Mutational analysis of a minibinder against an oyster C-type lectin

The target was C-type lectin domain family 4 member A isoform X2 from oysters (Ostreidae), represented by a sequence that may cover only one domain.

Target sequence: MEEEPEETIECPGVWEENDGSKYCFVISKADWDLAERKCSMMGGHLVAIESESEDMWIYERMNFYTNITGPDAKWWSGGTDKDSEDIFYWQHSRQNLTFDKWNYGDPSGDKDENCLLLLLLDHWQDYPCSDEYSFICEK

Starting design, a 73-residue minibinder: MSEEEKIERKEKELRFRASVVKKMVAQIEDPKDKESRLKYMIEYFKENVSEELEEVFEEVKEEFEELIEELRQ

Co-folded model of the target and the binder:
Amino acid sequence: MEEEPEETIECPGVWEENDGSKYCFVISKADWDLAERKCSMMGGHLVAIESESEDMWIYERMNFYTNITGPDAKWWSGGTDKDSEDIFYWQHSRQNLTFDKWNYGDPSGDKDENCLLLLLLDHWQDYPCSDEYSFICEK
Amino acid sequence: MSEEEKIERKEKELRFRASVVKKMVAQIEDPKDKESRLKYMIEYFKENVSEELEEVFEEVKEEFEELIEELRQ
Repeated sequence: MEEEPEETIECPGVWEENDGSKYCFVISKADWDLAERKCSMMGGHLVAIESESEDMWIYERMNFYTNITGPDAKWWSGGTDKDSEDIFYWQHSRQNLTFDKWNYGDPSGDKDENCLLLLLLDHWQDYPCSDEYSFICEK
Repeated sequence: MSEEEKIERKEKELRFRASVVKKMVAQIEDPKDKESRLKYMIEYFKENVSEELEEVFEEVKEEFEELIEELRQ
């Protein structure tokens, strides 16, 4: 035995490929910590959006999924300010954001733990990490 | 790229999107909501399919209708 097998789960949808990465859109809702753990169990991490082209592709896929989820679906990403007051970073890489699509006036500057939420119409917003939403895993 | 190759790409994309719908609908708990979404997506694909892919659309439609029939059990 090399090591204890890690608990794994399958993507409940399909892994969609874009530019060398794969993405799983998960409709079931979870708070940010649980979503991150589920992505890890799928062999990935919550999505990190590092370019305009990646953002545009994810936006188009979110737009497609509204036909299934309805227009108000919101999706957790891997962005958070939990360990850095008012400074968002991608949790899996520990890198500060190098590209952003924040909605006007966001991030709010709230001192509570906030996580980066993707919205179809309002782009990126910060929401309490304890709230439950759908989420996107990347690997 | 040849016209035939462009059609093949469109067919693969349509079939892939149909498979996504089936997987995502499976995550819905309420059978009436599942049925409603499958019916909606049939119309979505019908309105968005190019003329050369009508036969592929009919295959996708039959698959979704079969799933709807199963839900009515």

The site on the target combined a helical stretch (E60, R61, F64, Y65, N67, I68 and T69) with the strand residue E16 and the loop residues P12, G13, V14, I27 and G70. The starting binder met it with F16, R17, V20, K23, M24 and Q27 from helix 1, and R37, Y40, M41 and Y44 from helix 2. Each step mutated the current lead, meaning the best design up to that point. All structures and binding changes were computed predictions, and none was measured.

With V20H in place in helix 1, predicted binding fell, and the starting design remained the lead. The valine had rested against target V14, F64 and Y65, whereas the variant could not be placed reliably. The larger, more polar histidine probably suited this hydrophobic patch poorly.

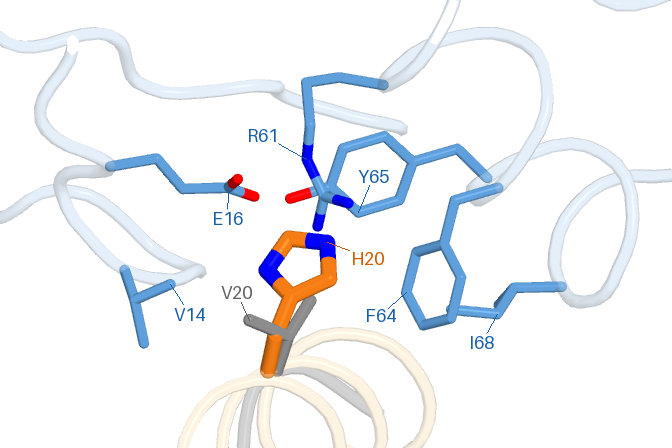
V20H laid onto the earlier design's pose, with the old side chain in gray, the new one in orange, and target residues including V14, F64 and Y65 in blue. Dashes in these pictures mark polar contacts in a single prediction; the text follows the consensus of the predictions, so the two can differ.

Binding was next examined for the helix 2 pair R37M and Y40R, and the result was a predicted gain over the current lead. Binder M37 kept the contact with target I68 but gave up the arginine's hydrogen bond to the N67 backbone. At binder position 40, where tyrosine had touched and hydrogen-bonded to target N67, arginine bonded to the backbone of N67 and I68. Arginine is well suited to carbonyls exposed near a helix end, although neither mutation could be credited separately. Both were carried forward.

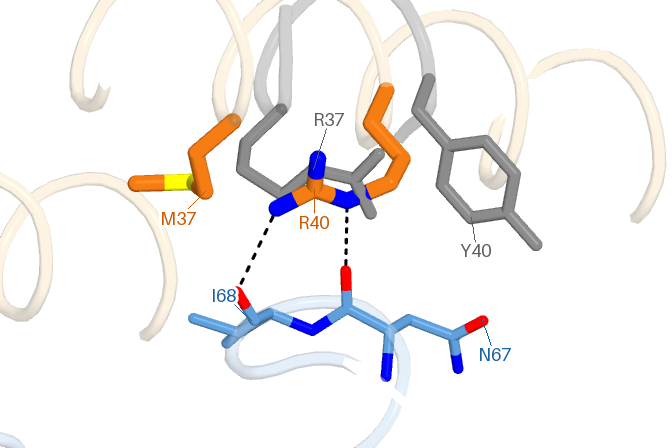
R37M and Y40R with target N67 and I68.

Following F16K in helix 1, the target was predicted to be bound far more weakly than by the current lead. The phenylalanine had lain against target V14 and E16, and no dependable complex emerged with lysine. Any attraction to the glutamate apparently could not replace the ring's broad nonpolar surface.

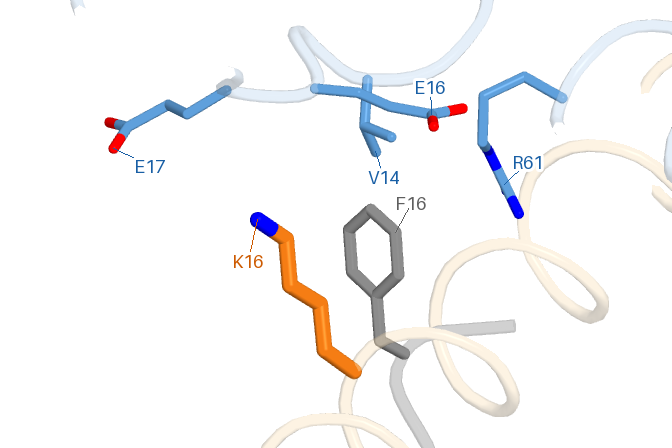
F16K with target V14, E16, E17 and R61.

Relative to the current lead, the helix 1 pair R17F and S19M was expected to bind far worse. Binder R17 had leaned on target F64, close to the like charge of R61, while binder S19 had no consistent contact. The variant's placement was uncertain. Losing the arginine was a plausible cause, but the two effects were not separated.

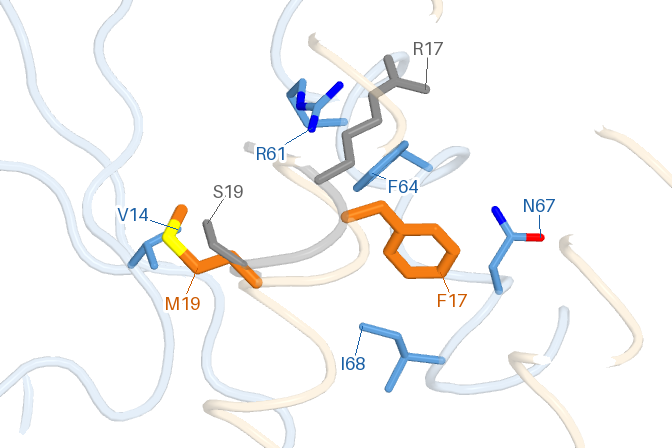
R17F and S19M with target residues including V14, R61 and F64.

As for Y44L in helix 2, the binder ended up with much weaker predicted binding. The tyrosine had packed against target F64 and N67, and leucine gave no well-defined complex. A shorter, branched side chain probably could not reproduce the reach and flat face of the ring.

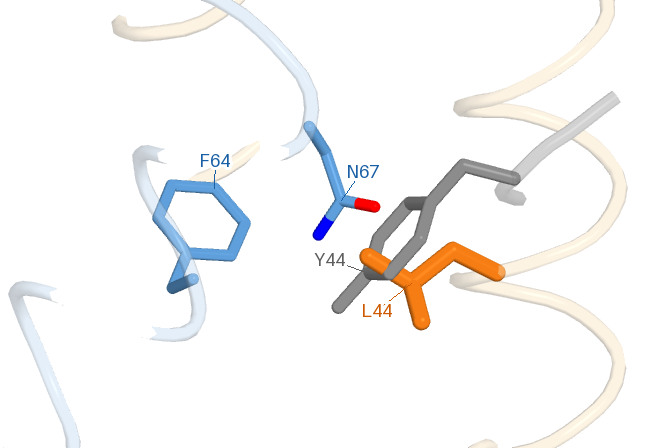
Y44L with target F64 and N67.

With M24W in place in helix 1, modelled binding fell sharply. In the starting complex, the methionine had fitted among target I27, Y65 and I68, but the tryptophan variant had no reliable orientation. This hydrophobic space seemed to accept a flexible chain more readily than a bulky, rigid ring.

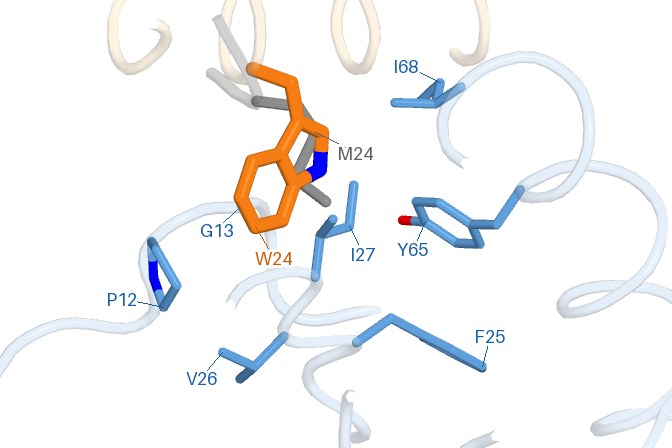
M24W with target residues including I27, Y65 and I68.

The R17E variant was then examined, and the result was predicted parity with the current lead, which was retained. Glutamate preserved the contact with target F64 and replaced the like-charge pairing with target R61 by a salt bridge. The contacts did not explain why this better charge match brought no gain.

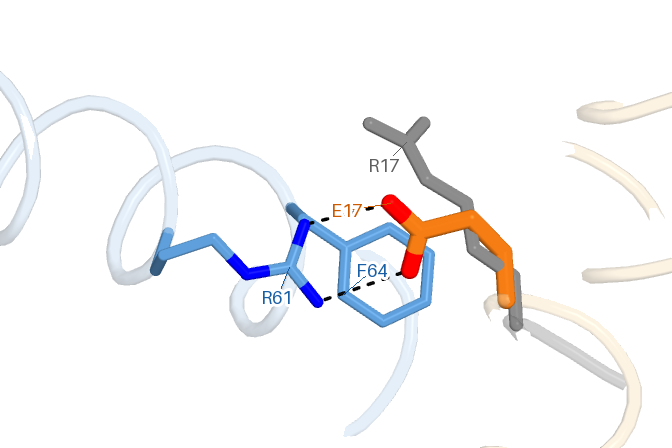
R17E with target R61 and F64.

Following E13S in helix 1, the target was expected to be bound far less well. Binder E13 had only grazed target R61, yet the serine variant could not be positioned with confidence. The negative charge may have offset nearby arginines, or serine may have weakened the helix, but so slight a contact did not account for the loss.

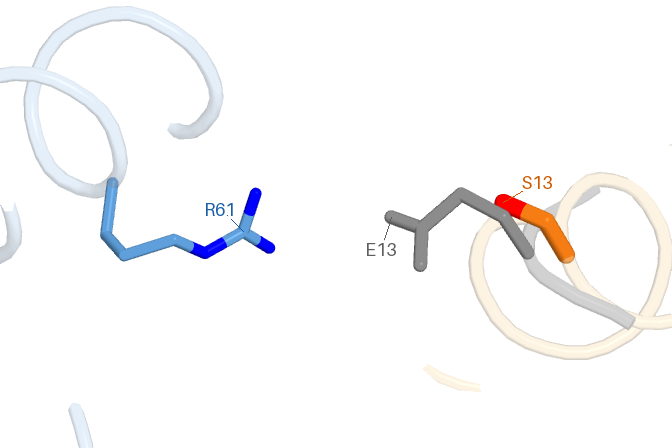
E13S with target R61.

Relative to the current lead, F16I with Y44F was predicted to bind much worse. Binder F16 had covered target V14 and E16, and binder Y44 had met target F64 and N67; the variant had no settled arrangement. Loss of the ring at position 16, the hydroxyl at position 44, or both could have been responsible.

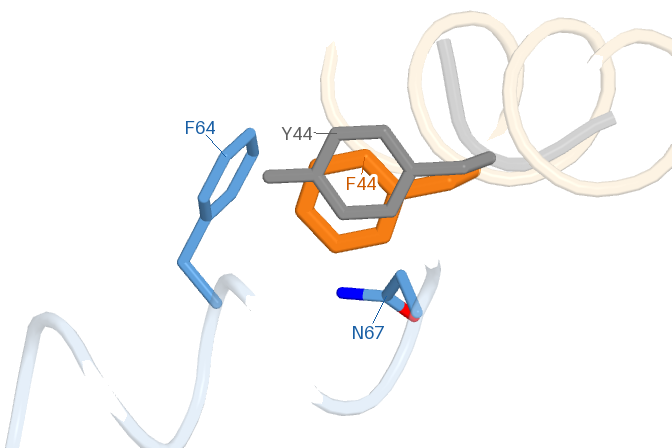
Y44F with target F64 and N67.

As for R17M, the binder ended up binding worse in the prediction. Methionine removed the like charge beside target R61 and could in principle have maintained the packing against F64, but no reliable complex resulted. Together with the glutamate result, this suggested that the position preferred a charged side chain to a nonpolar one.

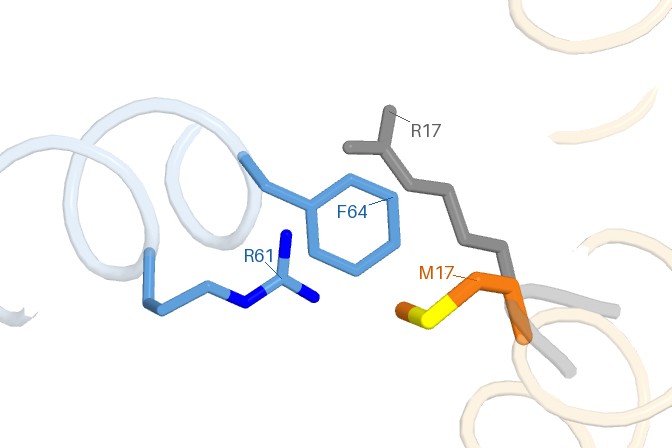
R17M with target R61 and F64.

With F16P in place, computed binding dropped steeply. The ring that had contacted target V14 and E16 was gone, and the binder's position became uncertain. Proline also lacks a backbone amide hydrogen and may have distorted helix 1.

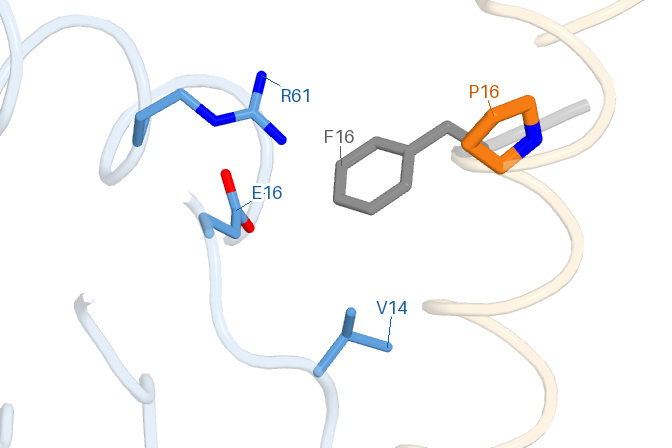
F16P laid onto the earlier design's pose, with target V14, E16 and R61.

Binding was examined for V20I, and the result was a predicted improvement on the current lead. Isoleucine contacted target V14, F64 and Y65, just as valine had. Its extra carbon probably filled the patch more fully while preserving the nonpolar, branched character that histidine had lacked. V20I joined R37M and Y40R in the lead.

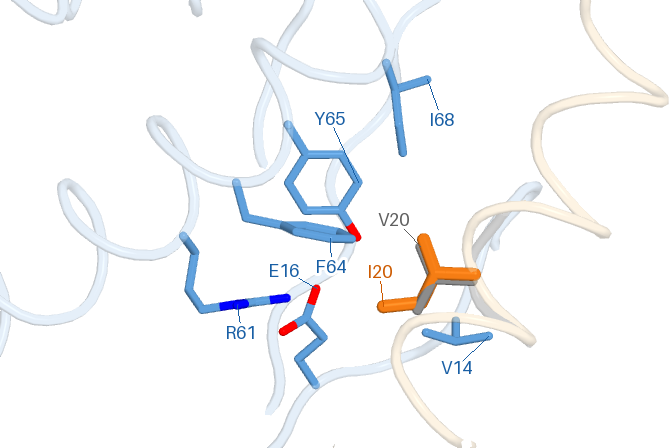
V20I with target residues including V14, F64 and Y65.

Following F16V, the target was predicted to be bound less well than by the current lead. Valine made no persistent contact where phenylalanine had reached target V14 and E16. Binder I20 picked up a contact with E16, but binder Q27 lost target I27, and binder R40 and M41 lost their respective hydrogen bond and packing with target I68. The smaller side chain appeared to alter the seating of both helices.

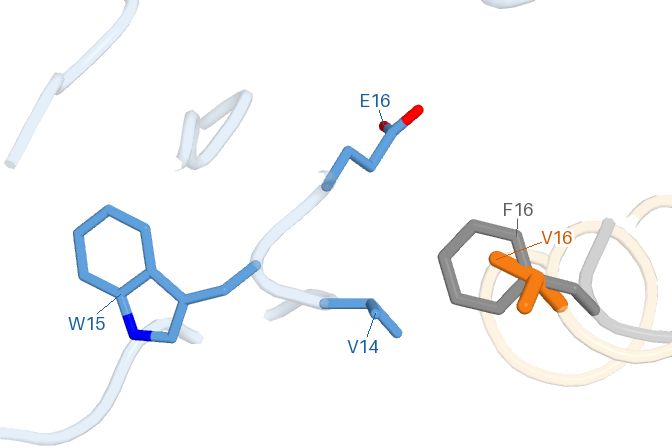
F16V with target V14, W15 and E16.

Relative to the current lead, R17K was expected to bind about the same, and arginine was kept. In this lead, binder R17 formed a salt bridge with target E60. Lysine lacked that bridge but stayed against target F64 and near R61, suggesting that a long, charged side chain mattered more than the particular ion pair.

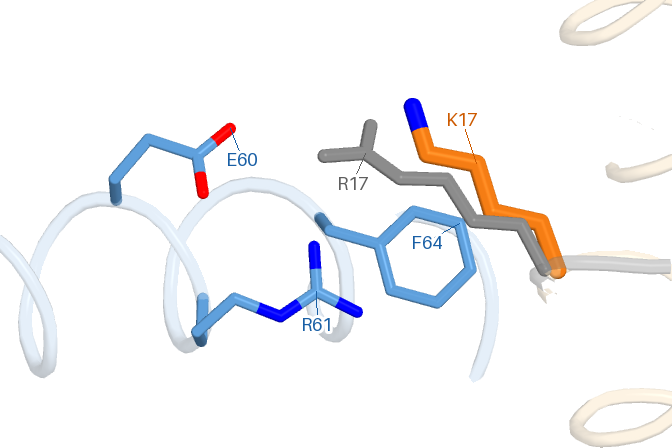
R17K with target E60, R61 and F64.

As for R17L with R40M, the binder ended up with far poorer predicted binding. The mutations removed the group that had paired with target E60 and the one that had hydrogen-bonded to the target backbone at N67 and I68. No trustworthy placement was found. Nonpolar side chains could supply neither interaction, although each mutation's share of the loss was unknown.

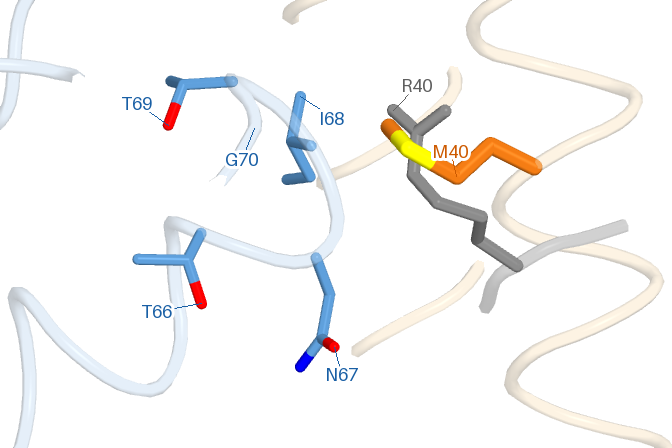
R40M with target T66, N67, I68, T69 and G70.

With R40K in place, predicted binding declined. Lysine kept the hydrogen bond to the target backbone at N67 but not at I68. Packing was also lost between binder Q27 and target I27, and between binder M41 and target I68. Positive charge alone seemed insufficient, probably because arginine's broad guanidinium group spans neighboring carbonyls better than an amine does.

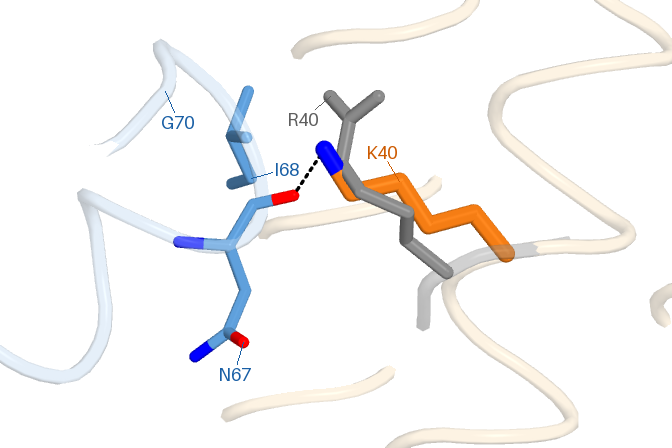
R40K with target N67, I68 and G70.

Binding was examined for Q27I in helix 1, and the result was a computed gain over the current lead. Like the glutamine before it, the binder's isoleucine sat against target P12 and I27. With the partners unchanged, the benefit probably came from matching these nonpolar loop residues with a nonpolar side chain. The mutation was carried forward.

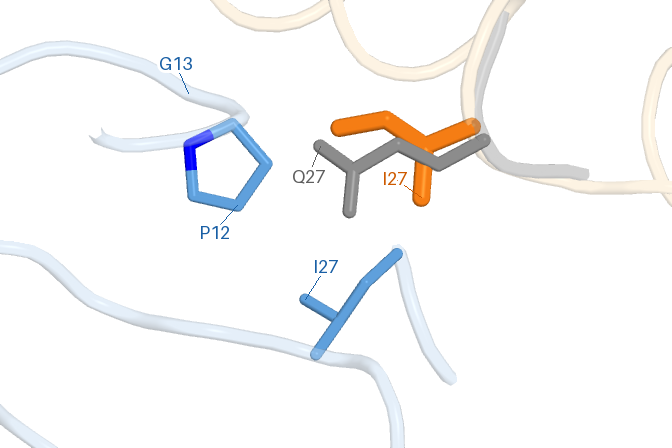
Binder mutation Q27I with target P12, G13 and I27.

Following M37F in helix 2, the target was predicted to be bound far more weakly than by the current lead. Methionine had rested on target I68, whereas the phenylalanine variant had no clear binding geometry. Both arginine and methionine had made that contact with flexible chains, so a rigid ring may have been difficult to accommodate.

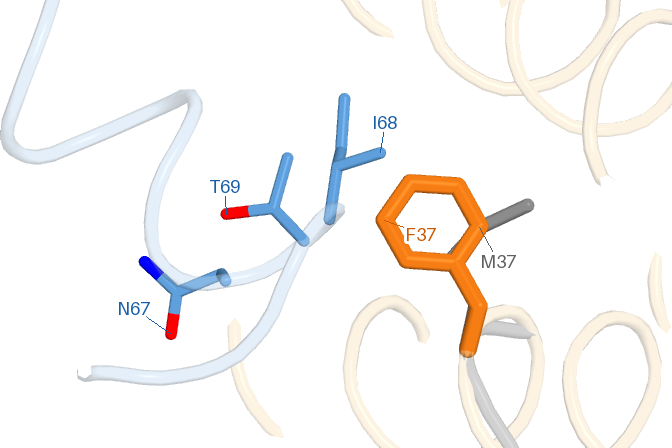
M37F laid onto the earlier design's pose, with target N67, I68 and T69.

The best design overall carried V20I, Q27I, R37M and Y40R. It was predicted to bind far better than the starting design, and its interface was modelled with confidence.

Final sequence: MSEEEKIERKEKELRFRASIVKKMVAIIEDPKDKESMLKRMIEYFKENVSEELEEVFEEVKEEFEELIEELRQ

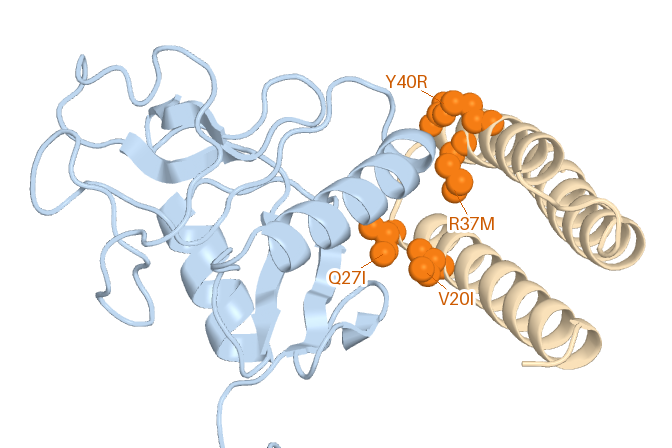
The final complex, with the target in pale blue, the binder in pale orange, and the side chains changed by V20I, Q27I, R37M and Y40R as orange spheres.

Taken together, the predictions favored a binder whose first helix presented closely fitting nonpolar side chains to the target. These were phenylalanine at position 16 against target V14 and E16, isoleucine at 20 against target V14, F64 and Y65, methionine at 24 against target I27 and I68, and isoleucine at 27 against target P12 and I27. Alongside them, the predictions favored glutamate at binder position 13 and a charged residue at 17, where arginine, lysine and glutamate performed similarly. Binder K23 packed against target G13 and V14 and hydrogen-bonded to the G13 backbone, but was never varied.

On the second helix, the favored residues were a flexible methionine at 37 against target I68, arginine at 40 for the target backbone at N67 and I68, and tyrosine at 44 against target F64 and N67. Binder M41, also never varied, added packing against target F64, N67 and I68. The changes to avoid, according to the predictions, were nonaromatic replacements at binder positions 16 and 44, bulky rings at 24 and 37, histidine at 20, serine at 13, lysine at 40 and nonpolar side chains at 17.